Mutating a minibinder against a ParB/Sulfiredoxin domain

This site on a ParB/Sulfiredoxin domain-containing protein from Pseudomonadota is largely nonpolar, and much of it lies in loops. A binder has to cover an uneven surface of aliphatic, aromatic and cysteine side chains, while any backbone group it shields from water needs a new hydrogen-bond partner.

Target sequence: MLCALPVHFVRSDAILPNECHYPEHAASLAETLRREQLWRIPIVLECNSLAVMDGHHRLQAALQLKLAYVPCLLLGYGDVEVIATREGYLVTPQEIVRRARAQDLYPPKTTRHRFPSALPTCNVSVCLL

Starting binder, 79 residues: MNHNKDRAGLFISDPSIGKEERFYVTIFYKGERVAERERISRKELLKLVKEHKKKHPKILLAAAGEKKKADKLLKELEQ

Co-folded model of the target and the binder:
Amino acid sequence: MLCALPVHFVRSDAILPNECHYPEHAASLAETLRREQLWRIPIVLECNSLAVMDGHHRLQAALQLKLAYVPCLLLGYGDVEVIATREGYLVTPQEIVRRARAQDLYPPKTTRHRFPSALPTCNVSVCLL
Amino acid sequence: MNHNKDRAGLFISDPSIGKEERFYVTIFYKGERVAERERISRKELLKLVKEHKKKHPKILLAAAGEKKKADKLLKELEQ
């Protein structure tokens, strides 16, 4: 299902985070990307806003490596469930997009998205990005 | 990390599902996304790859999707 979707290459500076990240985890991912030279799993974005659904730490790793493009899947929330994993926060598709556009970020590990199938691998050479 | 300014790459999304082959292809050159091809057939994909390999013998090929299907596709394209 998700494997039937095209992988789009989106400019890294157009992607909107909506959740804070852990800097050391992002740095670890950047080191792995640098060492392996392969981007294995596309980031998942809301198709209109480019708000991140999955891949906040990979986005930060791409920025640390100064990559111009990020391989992405573009989805609507009609196919995606999302729940709060931190008490006291409103987590809905509308609130996620609002926060992304406003850069009013949730704390780390506030949201969890469930996709209709496993995320495909893309195995893009980092030197292309 | 973008030190390979002359690198060419051809990235293929294989929709794999459905009765009609509908490959989506992104082409990179000198660190830039220079072209996209939508809903192309397997025959068109083979021609495209052959043409770009002539221009760029060291072109990098990659395919999204299930590993077995992606590996099979890439193996066919390298022939």

The binder meets the site mainly with its four strands. Each variant is made from the current lead and compared with it, beginning with the starting binder. All structures and outcomes here are computed predictions, untested by experiment.

1. Ser13 to Trp and Thr26 to Phe make predicted binding far weaker. In the current lead, Ser13 in the first strand touches target Pro6 and hydrogen-bonds to the backbone of target Val7, while Thr26 in the second meets target Phe9. The variant cannot be placed reliably on the target. The large rings may not fit, though either could be responsible.

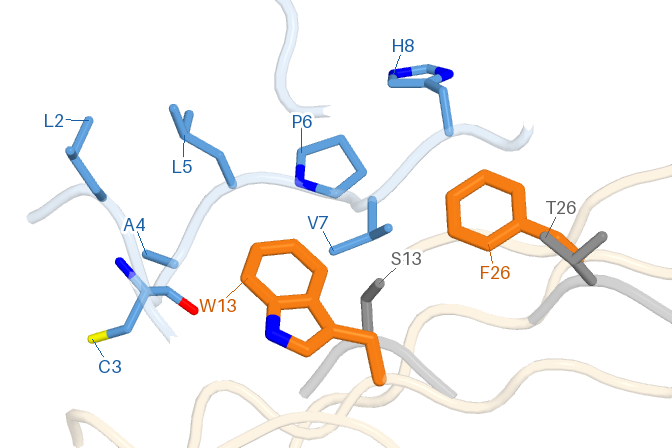
Ser13 to Trp and Thr26 to Phe beside target Leu2 through His8, with old side chains gray, new ones orange and target residues blue. Throughout, dashed lines are the polar contacts of just the one model drawn; the text goes by what most predictions agree on, which may be fewer bonds.

2. With Ser13 to Asp and Leu60 to Phe, predicted affinity falls. Asp13 keeps the hydrogen bond to target Val7 but loses target Pro6. In the fourth strand, Phe60 retains target Leu128 and also reaches target Ser125 and Cys127. A charge beside nonpolar residues may be costly, or the ring may fit poorly despite its reach.

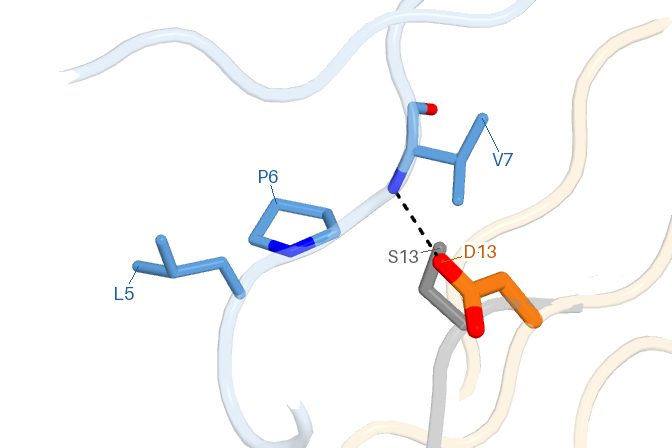
Ser13 to Asp, with target Leu5, Pro6 and Val7.

3. Phe11 to Lys with Ile17 to Val is predicted to be very harmful. Phe11, in the first strand, lies against target Val7, Phe9, Cys122 and Val124, and loop residue Ile17 touches target Ala4. No dependable bound structure emerges. Burying a charge in that hydrophobic patch is the likelier cause, although the mutations are not separated.

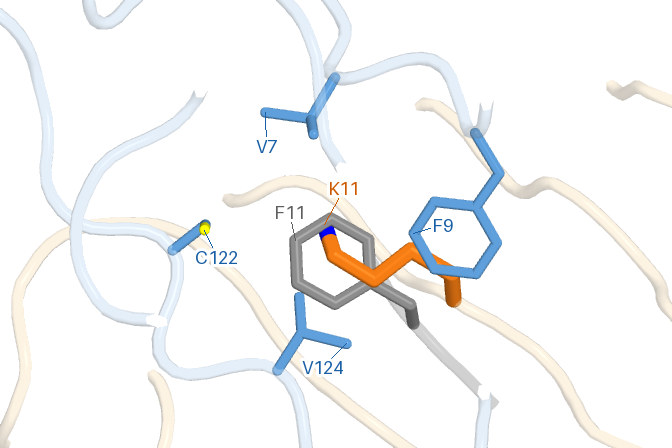
Phe11 to Lys, with target Val7, Phe9, Cys122 and Val124.

4. After Arg33 to Pro and Ala63 to Val, predicted affinity rises sharply, and this variant becomes the current lead. Position 33, in the third strand, gives up a hydrogen bond to the backbone of target Phe9 but stays against target Tyr69. Position 63, in the fourth, only grazes target Thr121 and Cys122 before and after. Binder Tyr24 gains a hydrogen bond to target His8, and binder Phe28 leaves target Tyr69. These shifts do not readily explain so large a gain.

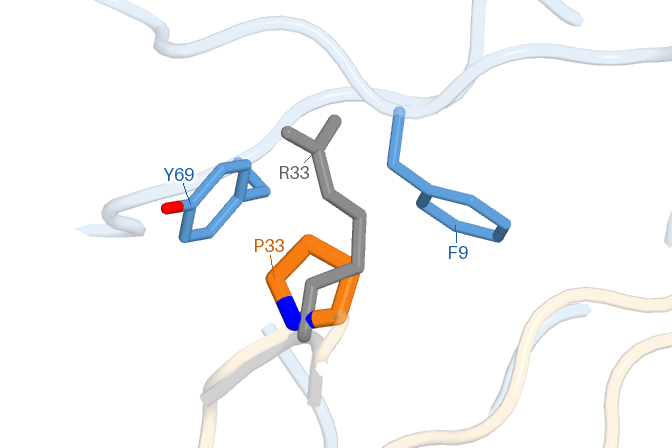
Arg33 to Pro, with target Phe9 and Tyr69.

5. Phe11 to Val and Tyr24 to Thr give much stronger predicted binding, and both are carried forward. Val11 keeps target Phe9 and Val124 while releasing Val7 and Cys122. Thr24, in the second strand, keeps target Pro6 but loses His8. Binder Ala62, Ala64 and Lys67 now reach target Val124, Val7 and Thr121, respectively, suggesting that smaller side chains let the sheet settle closer.

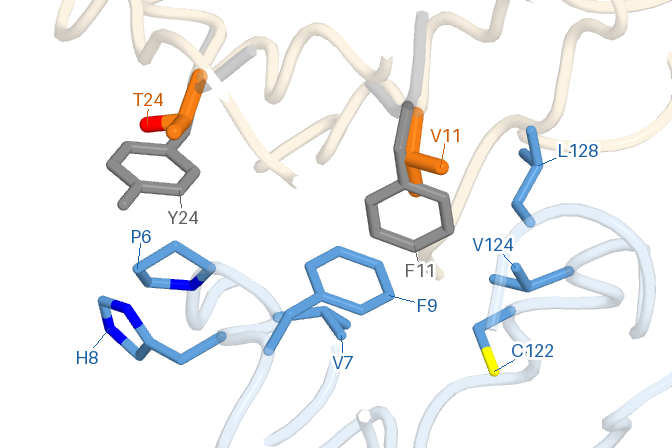
Phe11 to Val and Tyr24 to Thr, with target Pro6 through Phe9, Cys122, Val124 and Leu128.

6. Pro33 to Phe lowers predicted affinity greatly. Either residue touches target Tyr69, but neighboring binder Glu32 loses both its hydrogen bond and its packing with that tyrosine. Proline may hold the local backbone in a shape that presents Glu32.

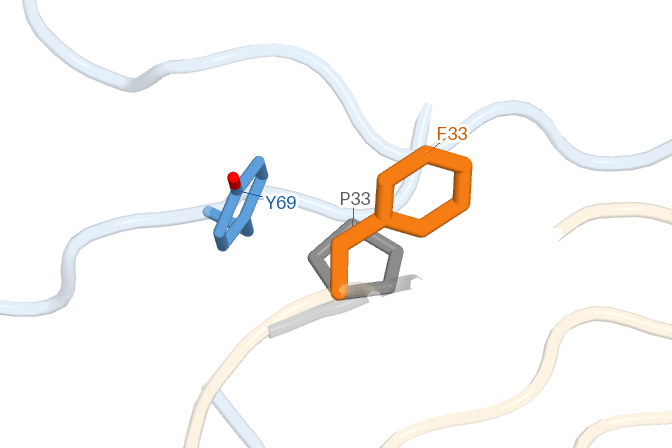
Pro33 to Phe, with target Tyr69.

7. Glu66 to Asp leaves predicted affinity about the same, and the current lead stays. The shorter loop side chain only brushes target Cys3, where glutamate rests against it, so that contact seems to contribute little.

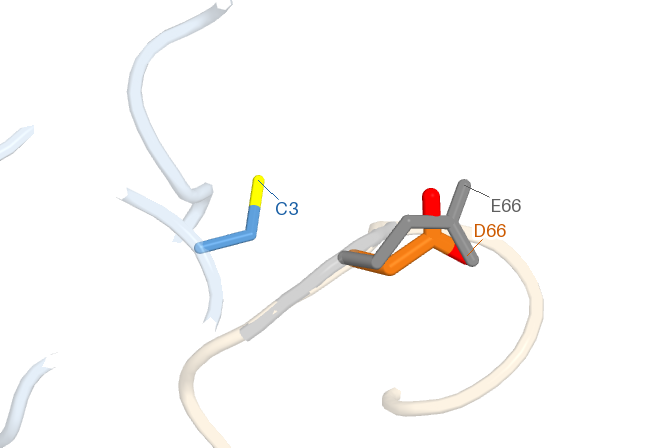
Glu66 to Asp, with target Cys3.

8. Glu20 to Asp is predicted to be harmless, but is not kept. This loop position has no lasting contact with the target in either form, and its charge is preserved.

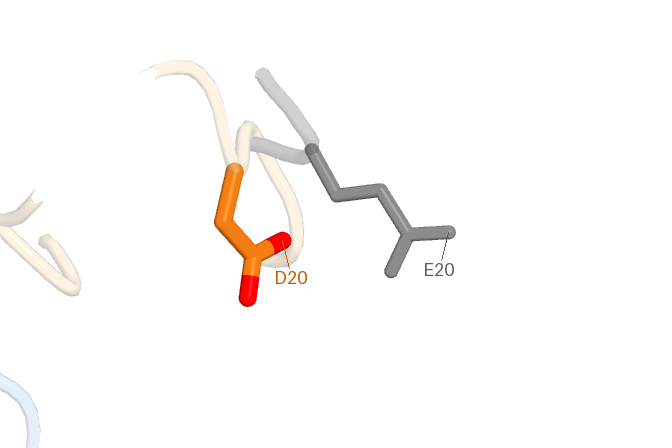
Glu20 to Asp, with no target residue near enough to draw.

9. With Lys5 to Arg and Asp71 to Gln, predicted binding hardly changes, and neither is retained. Loop residue Lys5 skims target Ala68, Cys127 and Leu129, while Asp71 in the second helix skims target Asn123. Their replacements make no persistent contact, so these glancing interactions appear dispensable.

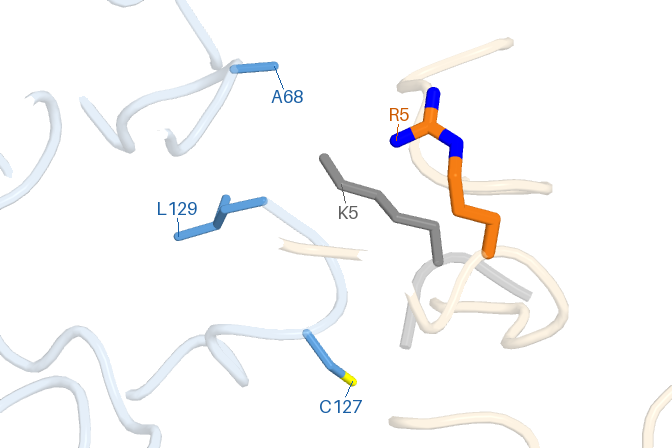
Lys5 to Arg, with target Ala68, Cys127 and Leu129.

10. Met1 to Glu and Gly65 to Glu send predicted affinity far lower. Position 1 has no stable target contact either way. Gly65, in the fourth strand, hydrogen-bonds through its backbone to target Thr121, whereas Glu65 merely grazes target Thr121 through Asn123. Binder Ser13 also loses target Pro6 and Val7, as binder Pro15 gains target Leu5 and Pro6. A side chain at 65 probably disrupts the backbone pairing and shifts the binder.

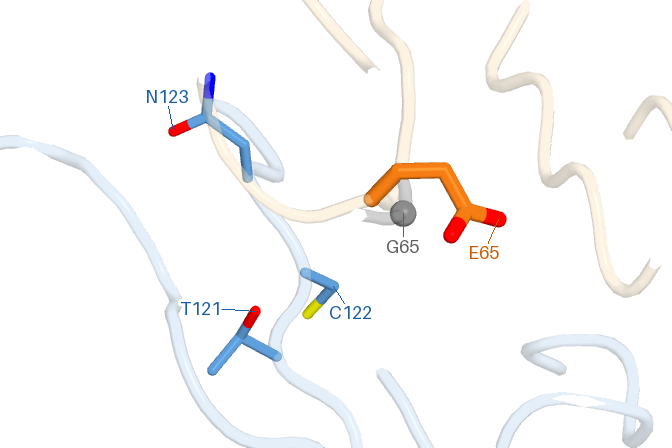
Gly65 to Glu, with the old binder overlaid on the new pose beside target Thr121, Cys122 and Asn123.

11. Val11 to Met together with Thr26 to Ile makes predicted binding much weaker. Met11 regains target Val7 and Cys122, matching the reach of the original phenylalanine, and Ile26 still meets target Phe9. Touching more residues need not mean fitting better: extra bulk at either position could hold the sheet away.

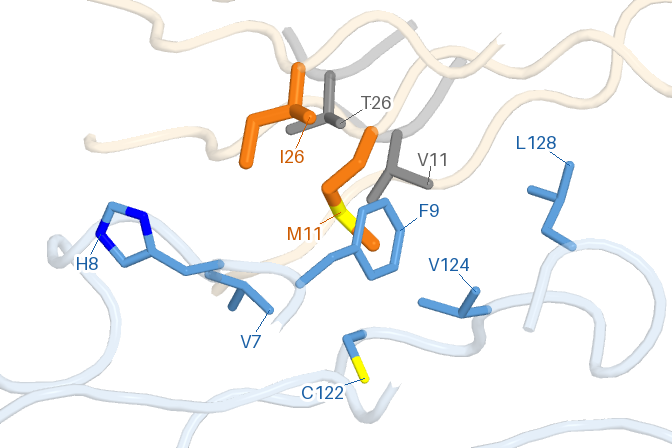
Val11 to Met and Thr26 to Ile, with target Val7 through Phe9, Cys122, Val124 and Leu128.

12. Gly9 to Tyr is predicted to be strongly harmful. In the first strand, glycine scarcely reaches target Leu128; tyrosine lies against it, and binder Lys5 gains target Leu129. However, binder Val11, Ile17 and Glu66 lose target Val124, Met1 and Cys3, respectively. The ring may act as a wedge, making a local contact at the expense of others.

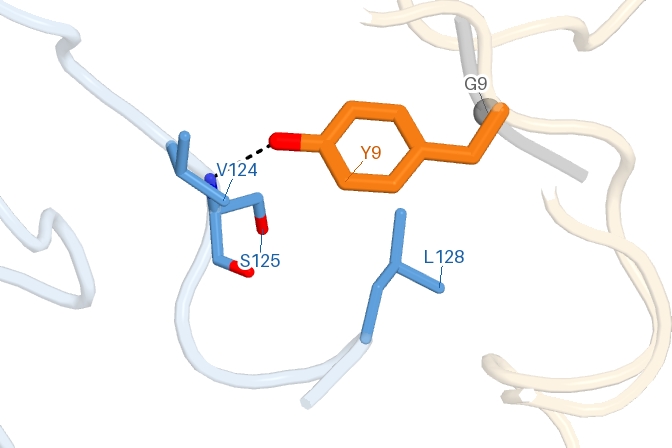
Gly9 to Tyr, with target Val124, Ser125 and Leu128.

13. With Pro15 to Leu, predicted affinity is higher, making this variant the current lead. Proline in this loop touches only target Ala4, while leucine extends along target Ala4, Leu5 and Pro6. Covering that nonpolar stretch apparently outweighs the contacts lost between binder Ile17 and target Met1, and between binder Thr24 and target Pro6.

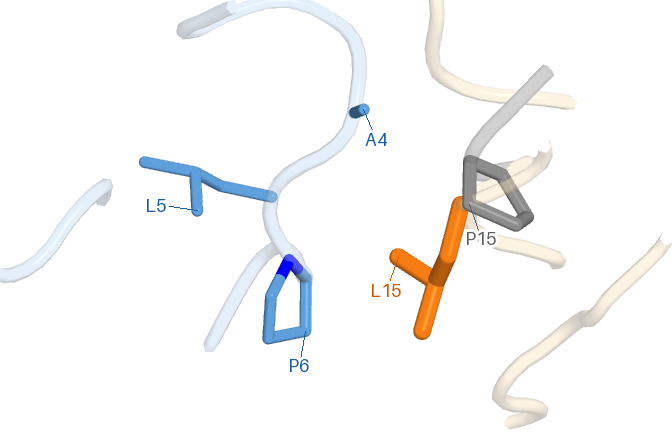
Pro15 to Leu, with target Ala4, Leu5 and Pro6.

14. Phe28 to Pro causes a steep fall in predicted affinity. This second-strand position still touches target Phe9 and Leu128, but binder Glu32 loses its hydrogen bond and packing with target Tyr69. Proline lacks a backbone NH and may distort the sheet here.

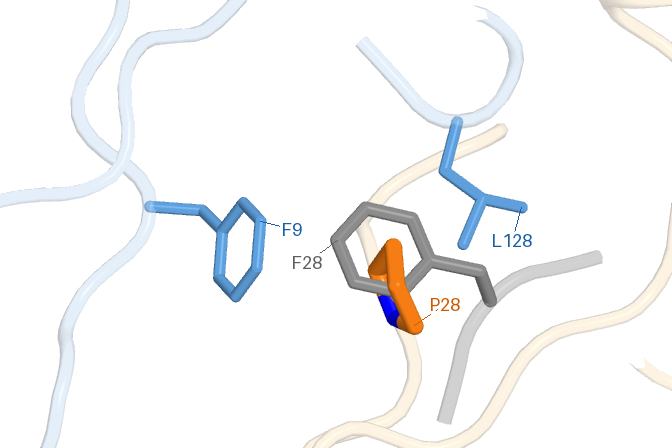
Phe28 to Pro, with target Phe9 and Leu128.

15. Phe28 to Met leaves predicted binding essentially level and is not adopted. Methionine covers the same target residues, Phe9 and Leu128, so an aromatic ring seems unnecessary. Binder Pro33 gains target Phe9. Binder Glu32 loses its hydrogen bond to target Tyr69 but stays against it, suggesting that loss of this bond alone does not explain variants 6 and 14.

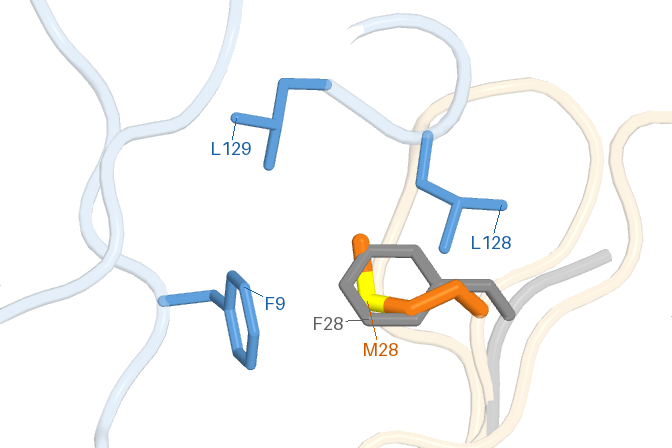
Phe28 to Met, with target Phe9, Leu128 and Leu129.

16. Ala8 to Tyr is predicted to be neutral, so the current lead stands. Both side chains only brush target Leu128. Neighbors in a strand usually point in opposite directions, which may be why tyrosine is tolerated here and not at binder position 9.

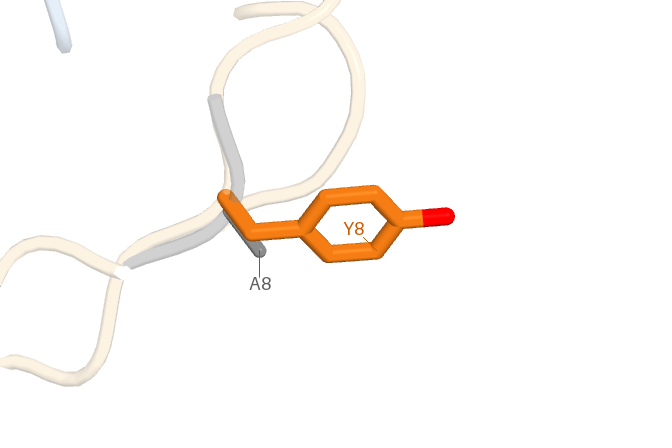
Ala8 to Tyr, with no target residue near enough to draw.

17. After Gly9 to Met and Leu15 to Ala, predicted binding is far weaker. The variant has no reliable placement, so its contacts cannot be read. Alanine presumably gives up leucine's reach along target Ala4 through Pro6, and methionine may crowd the space near target Leu128, as tyrosine seems to. Their separate shares are unknown.

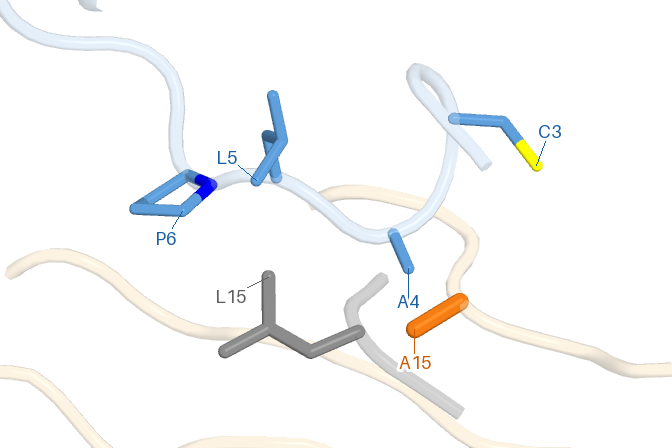
Leu15 to Ala, with target Cys3 through Pro6.

Variant 13 is the best overall, with a confidently modelled interface and far higher predicted affinity than the start. It carries Phe11 to Val, Pro15 to Leu, Tyr24 to Thr, Arg33 to Pro and Ala63 to Val.

Final sequence: MNHNKDRAGLVISDLSIGKEERFTVTIFYKGEPVAERERISRKELLKLVKEHKKKHPKILLAVAGEKKKADKLLKELEQ

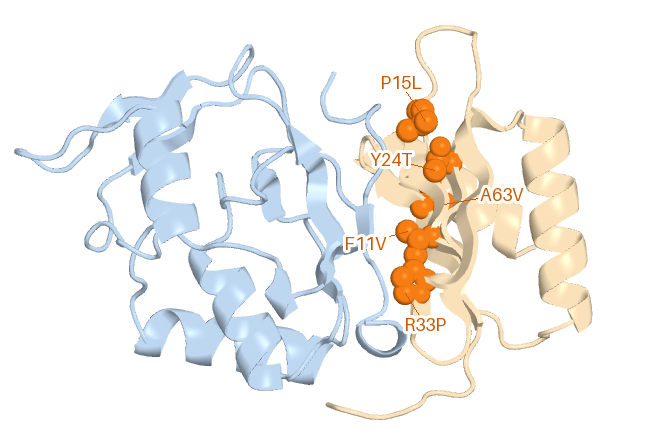
The final complex, with the target pale blue, the binder pale orange and side chains that differ from the start as orange spheres.

The predictions favor a close-fitting sheet with compact side chains at its center: binder Val11 against target Phe9 and Val124, Thr26 against target Phe9, and Ser13 bonded to the backbone of target Val7. They favor glycine at binder position 9 and at 65, where the backbone pairs with target Thr121. Larger nonpolar groups suit the flanks, with binder Leu15 along target Ala4 through Pro6, and Phe or Met at 28 against target Phe9 and Leu128. Binder Pro33 and Glu32 cover target Tyr69.

The predictions argue against bulk at binder positions 9, 11, 13 and 26, charge at 11, 13 and 65, proline at 28 and phenylalanine at 33. The advice for 11, 13, 26 and 65 is less certain, because it rests on paired mutations.